# Designing a minibinder against isopentenyl phosphate kinase

The target is isopentenyl phosphate kinase from Metallosphaera.

Target sequence: MGKPSRVIKLGGSVITCKSVPYCLDVQVIRQCIGELSSFAEGLVLVHGGGSFGHYEASRSNNVRITLTAASMQELNAYILREMALKGIKAFPLPGRFYSKETIETILDYGHVPVLYGDIKQNGEIVSGDDLTVLVAKEYSLTALFATDVDGVLLGNRVVNEISSPIKLDTLASKSLDITGGMQRKIEKIFQHKVDAVIFNGKKKGNVYNALHGERIGTFIKVRK

Starting binder sequence: SMQAAVRAVLEGNGFEVLLIDVRPPSPEYGGRSRVTVKIRNLETRDEYEWLGYAEPDVDVDDYLRAHAISLIRLALVDDPPHADEVVRQLRAL

Modelled complex:
């Protein structure tokens, strides 16, 4: 009970609404939590910021750091409350306080650590992607990334497997859903030398199947 | 009203509107207005429910319209021409 057996990130684009500030996708949140509920033992959950944290972080004002942190706490509280409604013993872990010790302490109490994308006092973003790959690396886990796209797209097709770094700048120009965020995610995965699955977390059954060990969407194979 | 207009567009385009709820600004929500939209696709029976908080300086009708537009793009993600037409109708409100 002191070591995680699974790590999954629910992207901000999965749990929040595109282009609508402070908007939650209630149906998808409940679907994801329902699907992960049978995997709660040994689970580490990470979530992004979307229309909460990323919205505030992208704004220009003198309280940006405070509002970014506050918006992420608000989103995290909503996720924790939904998990509690499903009987899941979840516990918050702000991303800026991530460590092996903090994760293992929460697990030792029989709780699910719920990390979130965060901001440091100096304005530095602690991304949910970084947290996910760091946990996966520490415990030799496959990093599971629930996103709002079916996987990594090359042209109009989902790439089933990537085993070497790919430059994605041309893919961003060809795909509605490929951005610098996807390229950075893949770069972090290779940099930290962890295997990963990138999949559509909004599709019913996908969170469950990924946690069960299926390589849905795009599998990024770094380990031999 | 914007609620009635949004409902009419959605119901005219293959959805059942289960809920459009707009609450006035509240200290409980930091002075924000809570907006909920829940719809069902009549063909697939899939349900979609979004909960948002319109900031105090945002026109709640504009927020509801943007909310519905974004929701339709999700609900019709596999049918872009249909999504574009519903979005066009919502934008015309």

All structures and binding outcomes here are computed predictions, not measurements.

## The third strand and nearby loops

Q: The reference, meaning the best design so far, is initially the starting binder. What does p.Glu49Val, in its third strand, do?

A: Computed binding goes down sharply. In the reference, binder Glu49 makes backbone hydrogen bonds with target Val26 and Gln27, rests against Val26 and forms a salt bridge with target Arg30. Valine cannot form that bridge, a likely cause of the loss, although the variant has no reliable placement on the target to inspect.

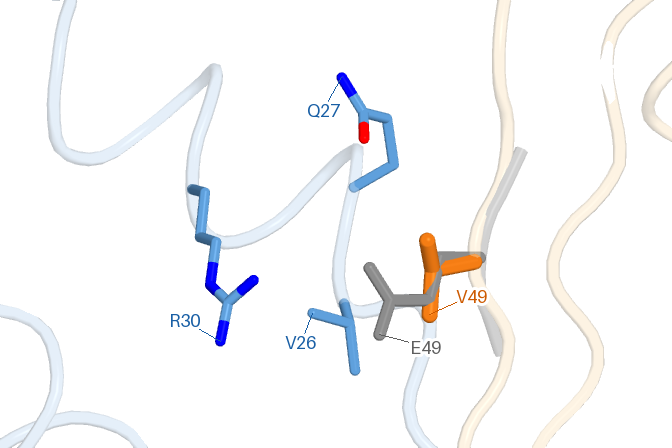
The edit p.Glu49Val is overlaid on the reference pose near target Val26, Gln27 and Arg30, with the old side chain gray, the new one orange and target residues blue. These views use one predicted model apiece and draw its polar contacts as dashes; the text counts only contacts that most of the models share.

Q: What follows from p.Arg32Glu, in a binder loop?

A: The edit is predicted to be strongly deleterious. Binder Arg32 forms a salt bridge with target Glu74. Reversing the charge would bring two carboxylates together, which may explain why no convincing complex emerges.

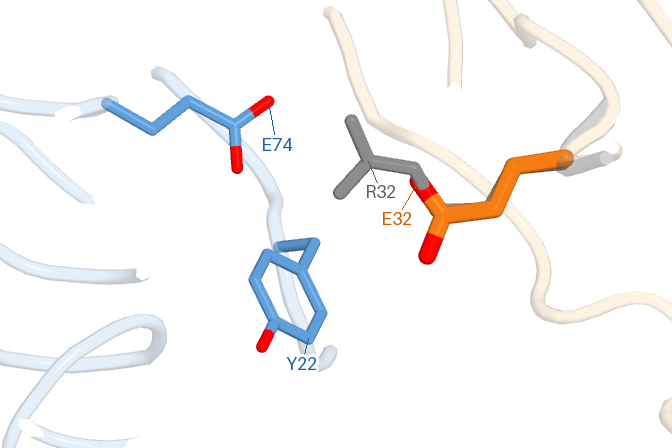
The edit p.Arg32Glu is overlaid on the reference pose beside target Tyr22 and Glu74.

Q: How does p.Tyr29Phe, also in a loop, compare?

A: It is predicted to be neutral, and the reference stays. Neither tyrosine nor phenylalanine at binder position 29 keeps a consistent contact with the target, so the hydroxyl appears to contribute little.

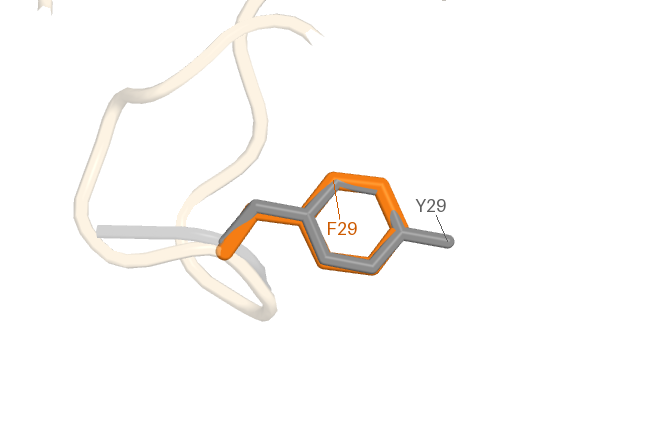
The edit p.Tyr29Phe is shown with no target residue close enough to draw.

Q: What happens with p.Gly52Tyr, in the third strand?

A: The modelled interface deteriorates greatly. Binder Gly52 only grazes target Tyr22 and Cys23. The new tyrosine packs against Cys23, and binder Tyr53 gains packing with Tyr22. However, binder Trp50 loses its hydrogen bond to target Asp25, and binder Glu55 stops packing against target Tyr22 and Tyr55. The ring probably takes up room that its neighbours need to seat properly.

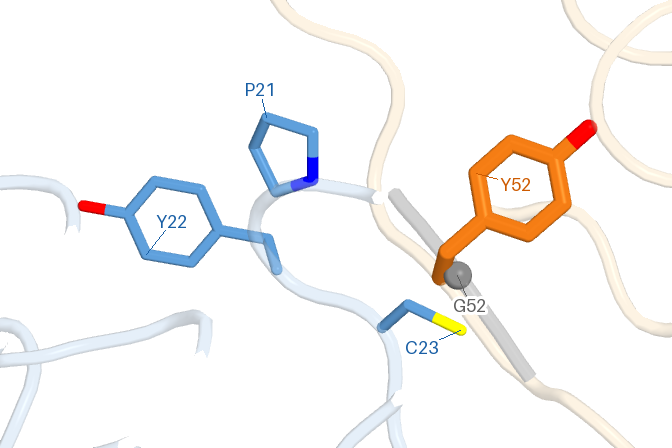
The edit p.Gly52Tyr is shown with target Pro21, Tyr22 and Cys23.

## The strand pairing and its flanking charges

Q: What is the effect of p.Leu51Ile, in the binder's third strand?

A: Computed binding is about unchanged, so the edit is not kept. Like leucine, isoleucine makes a backbone hydrogen bond with target Leu24, and it adds packing against target Val26. An aliphatic side chain of the same size seems to fit, but the extra contact brings no clear advantage.

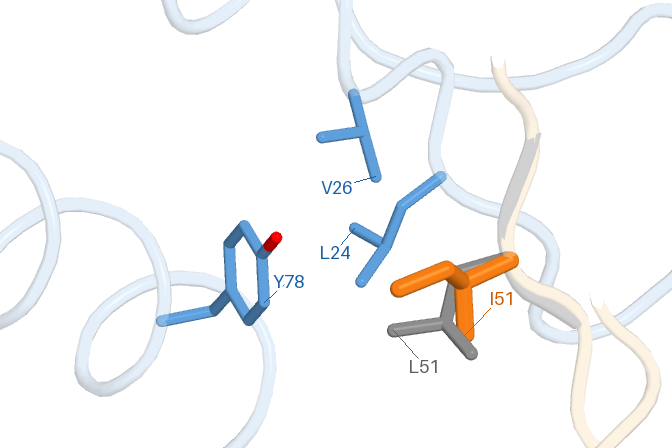
The edit p.Leu51Ile is shown with target Leu24, Val26 and Tyr78.

Q: How does the loop edit p.Arg32Lys fare?

A: The variant is inferior by the score. Binder Lys32 lies against target Tyr22 instead of forming a salt bridge with target Glu74, and new packing between binder Leu51 and target Tyr78 does not compensate. Positive charge alone seems insufficient. Arginine's longer reach and broad guanidinium group may be what engages the carboxylate.

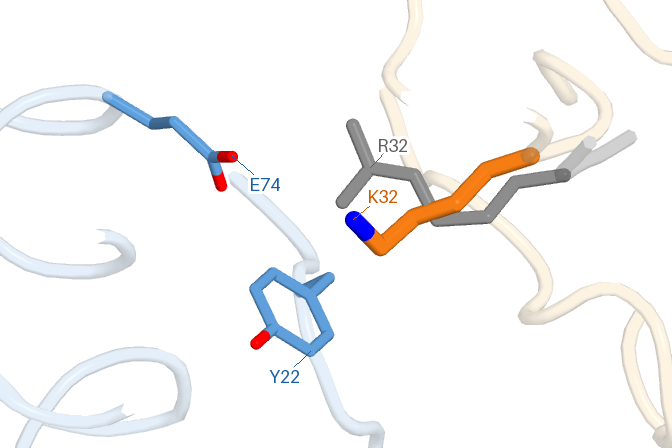
The edit p.Arg32Lys is shown with target Tyr22 and Glu74.

Q: What does p.Leu51Tyr do in the strand?

A: Computed binding goes down steeply. Binder Leu51 pairs through its backbone with target Leu24, whereas the variant cannot be placed with confidence. Since isoleucine is tolerated, the larger, polar-tipped ring may crowd the paired strands.

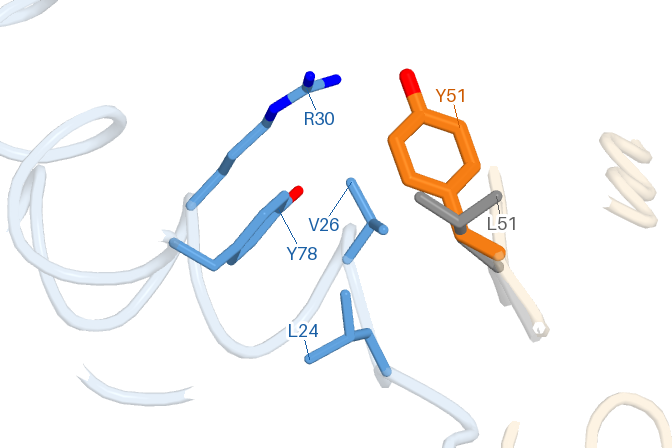
The edit p.Leu51Tyr is shown with target Leu24, Val26, Arg30 and Tyr78.

Q: What about p.Glu49Gln, in the same strand?

A: It is predicted to be highly deleterious, and the binder's position becomes uncertain. Glutamine has nearly the shape of glutamate and can form hydrogen bonds, but it carries no charge. This suggests that the salt bridge to target Arg30 is central to what binder Glu49 provides.

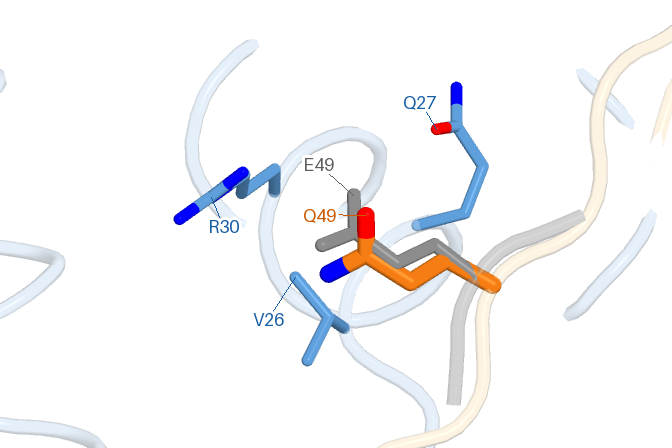
The edit p.Glu49Gln is overlaid on the reference pose near target Val26, Gln27 and Arg30.

Q: How does p.Glu49Tyr compare with the reference?

A: This variant is far inferior by the score and yields no dependable binding geometry. Tyrosine could in principle pack against target Val26, but it offers target Arg30 no negative charge. Branched, polar and aromatic replacements all fare badly at binder position 49, which points to the missing carboxylate as the shared cause.

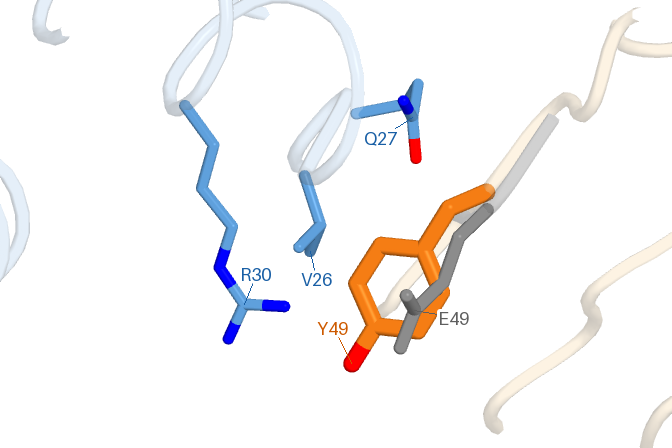
The edit p.Glu49Tyr is overlaid on the reference pose near target Val26, Gln27 and Arg30.

## The second helix and the adjoining strand

Q: What results from p.Leu74Gln, in the binder's second helix?

A: The modelled interface improves, and this variant becomes the reference. Binder Leu74 only packs against Lys202, in a target loop. Glutamine keeps that packing and adds a hydrogen bond to it. Lysine has a hydrocarbon stem and a charged tip, so a partner with both methylene groups and an amide plausibly suits it better.

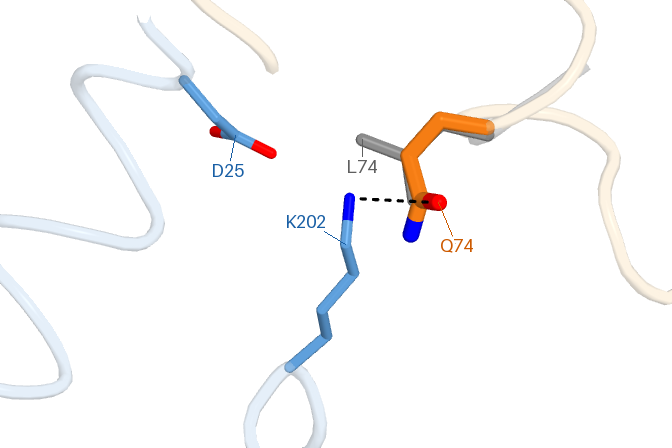
The edit p.Leu74Gln is shown with target Asp25 and Lys202.

Q: With binder Gln74 in place, what does p.Tyr63Met do in the same helix?

A: Computed binding goes down by a wide margin. Binder Tyr63 packs against target Val20 and hydrogen-bonds to the backbone of target Pro21, while methionine merely brushes both. Binder Glu55 also loses its hydrogen bond and packing with target Tyr55, and binder Gln74 its packing with target Lys202. Binder His67 gains contact with target Cys23, but the scattered losses suggest that tyrosine helps position the whole binder.

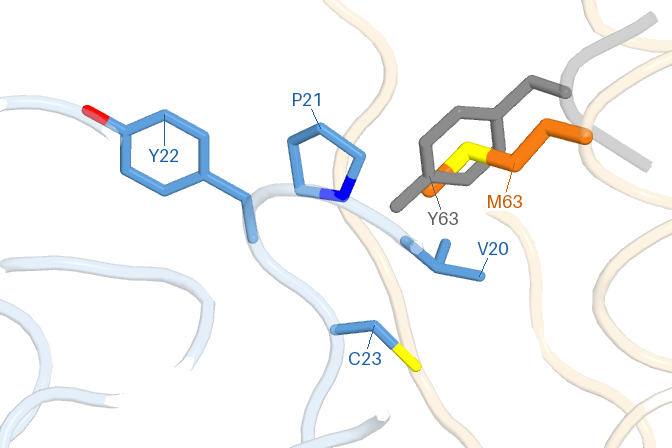
The edit p.Tyr63Met is shown with target Val20, Pro21, Tyr22 and Cys23.

Q: What is the outcome of p.Tyr53Met, in the third strand?

A: The edit is predicted to be deleterious. Binder residue 53 keeps its backbone hydrogen bond with target Tyr22, but binder Glu55 no longer packs against target Tyr55. The contacts at position 53 itself do not explain the decline. The ring may support the neighbouring binder loop.

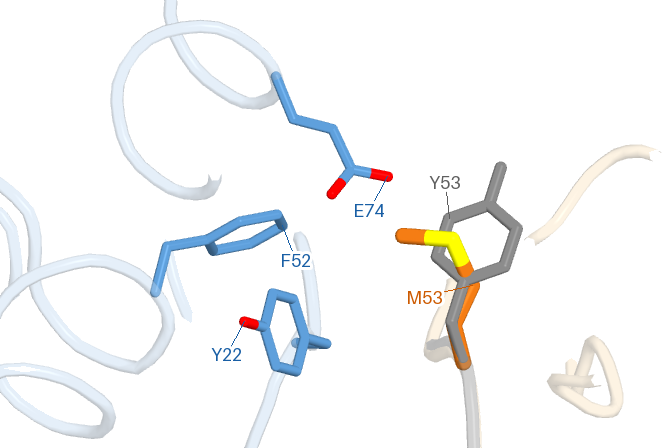
The edit p.Tyr53Met is shown with target Tyr22, Phe52 and Glu74.

Q: How does the helix respond to p.Tyr63Leu?

A: The modelled interface deteriorates severely. Leucine makes no lasting target contact, giving up both the packing on target Val20 and the hydrogen bond to target Pro21. Binder Glu55 also loses its packing with target Tyr22 and Tyr55 and its hydrogen bond to the latter. As with methionine, hydrophobicity apparently cannot replace a long, rigid ring tipped with a hydroxyl.

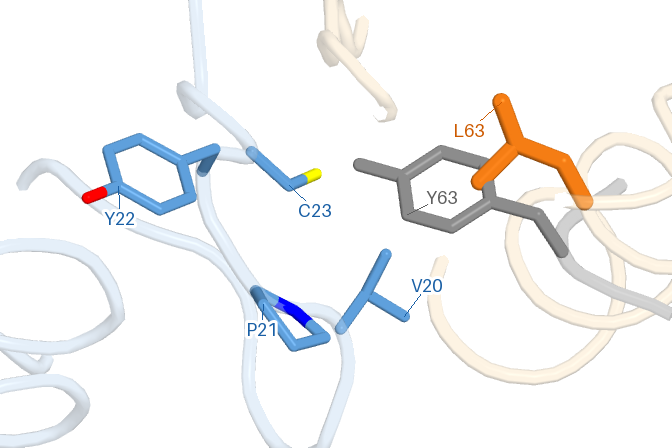
The edit p.Tyr63Leu is shown with target Val20, Pro21, Tyr22 and Cys23.

Q: What does p.Tyr53Val do in the strand?

A: Computed binding goes down substantially. Again the backbone hydrogen bond to target Tyr22 survives, and binder Glu55 loses its packing with target Tyr55. Valine generally suits strands, so its smaller size may be why it fares worse than methionine, though the contacts do not distinguish the two.

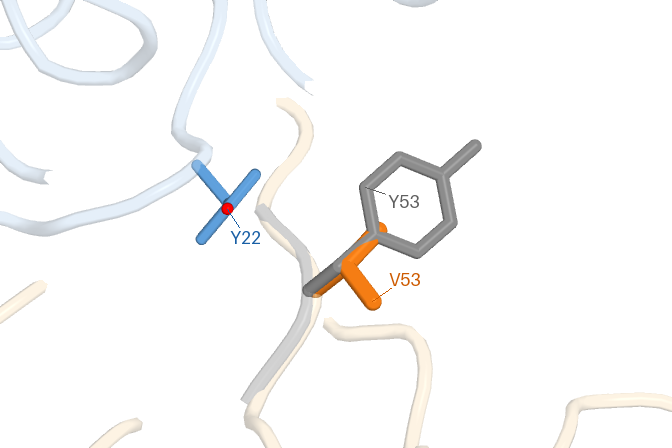
The edit p.Tyr53Val is shown with target Tyr22.

## Around target Asp25 and Glu74

Q: What is the effect of p.Trp50Phe, in the binder's third strand?

A: The edit is predicted to be beneficial and joins p.Leu74Gln in the reference. Both rings pack against target Cys17, Cys23 and Asp25, so the contacts leave the gain unexplained. The hydrogen bond from binder Trp50 to Asp25 in the starting model is already absent before this edit. The smaller ring may simply fit more comfortably.

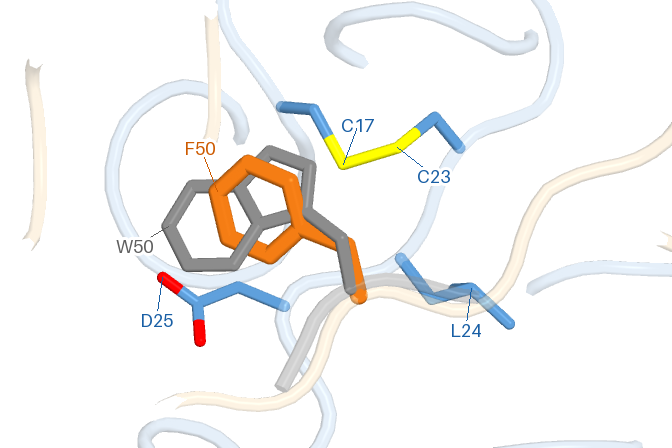
The edit p.Trp50Phe is shown with target Cys17, Cys23, Leu24 and Asp25.

Q: How does p.Gln74Lys, in the second helix, compare?

A: The variant is about level by the score, so glutamine stays. Binder Lys74 gives up the hydrogen bond and packing with target Lys202. Instead it packs against target Asp25, forms a salt bridge with it and hydrogen-bonds to target Gln27. One set of polar partners seems to be traded for another of similar worth.

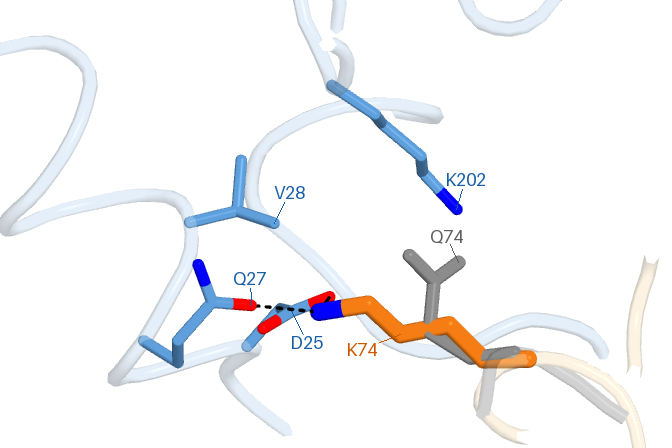
The edit p.Gln74Lys is shown with target Asp25, Gln27, Val28 and Lys202.

Q: What does p.Arg32Glu do now that the binder carries Phe50 and Gln74?

A: It is again predicted to be strongly deleterious, leaving no trustworthy model of the complex. The two retained edits evidently cannot offset what is probably a change from attraction to repulsion at target Glu74.

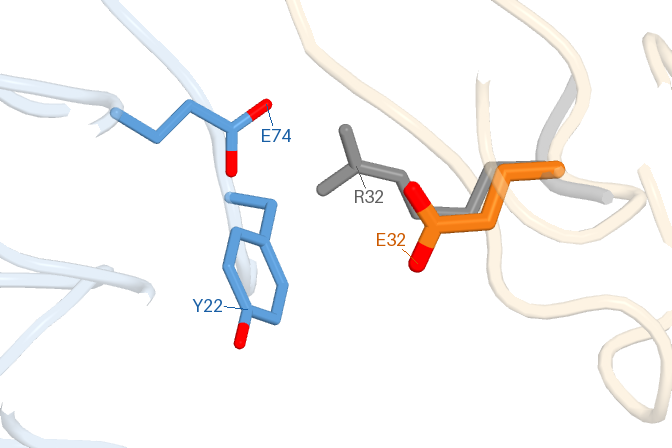
The edit p.Arg32Glu is overlaid on the reference pose beside target Tyr22 and Glu74.

## What this target wants from a binder

The best design carries p.Leu74Gln and p.Trp50Phe and is far superior to the start by the score.

Final binder sequence: SMQAAVRAVLEGNGFEVLLIDVRPPSPEYGGRSRVTVKIRNLETRDEYEFLGYAEPDVDVDDYLRAHAISLIRQALVDDPPHADEVVRQLRAL

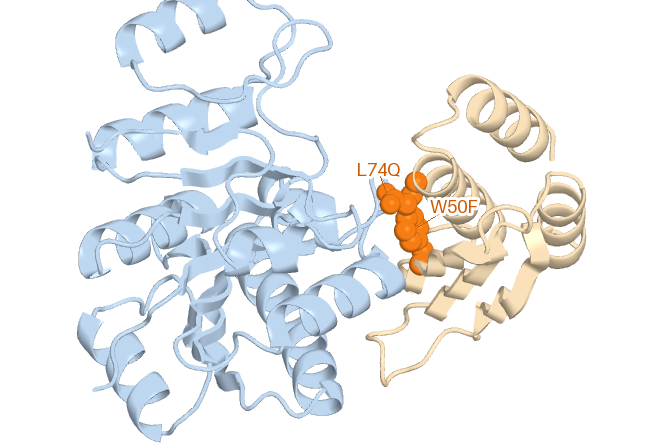
The whole final complex is shown with the target pale blue, the binder pale orange and the side chains that differ from the start as orange spheres.

The predictions favor a binder strand whose residues 49, 51 and 53 make backbone hydrogen bonds with target Val26, Leu24 and Tyr22. Along it, they prefer phenylalanine over tryptophan at 50, leucine or isoleucine at 51, glycine over tyrosine at 52, and tyrosine at 53. Two salt bridges appear to anchor this arrangement: binder Glu49 with target Arg30, and binder Arg32 with target Glu74.

In the second helix, the predictions favor tyrosine at 63, for target Val20 and Pro21, and a long polar side chain at 74, either glutamine for target Lys202 or lysine for target Asp25. The confidently modelled final interface also links binder Asp46 to target Lys204, binder Glu55 to target Tyr22, Tyr55 and Arg59, and binder Ser70 to the backbone of target Lys18, though no variant tests these binder positions.

The predictions argue against removing the charge at binder position 49, replacing Arg32 with lysine or glutamate, putting a bulky ring at 51 or 52, and exchanging Tyr53 or Tyr63 for a non-aromatic hydrophobic residue.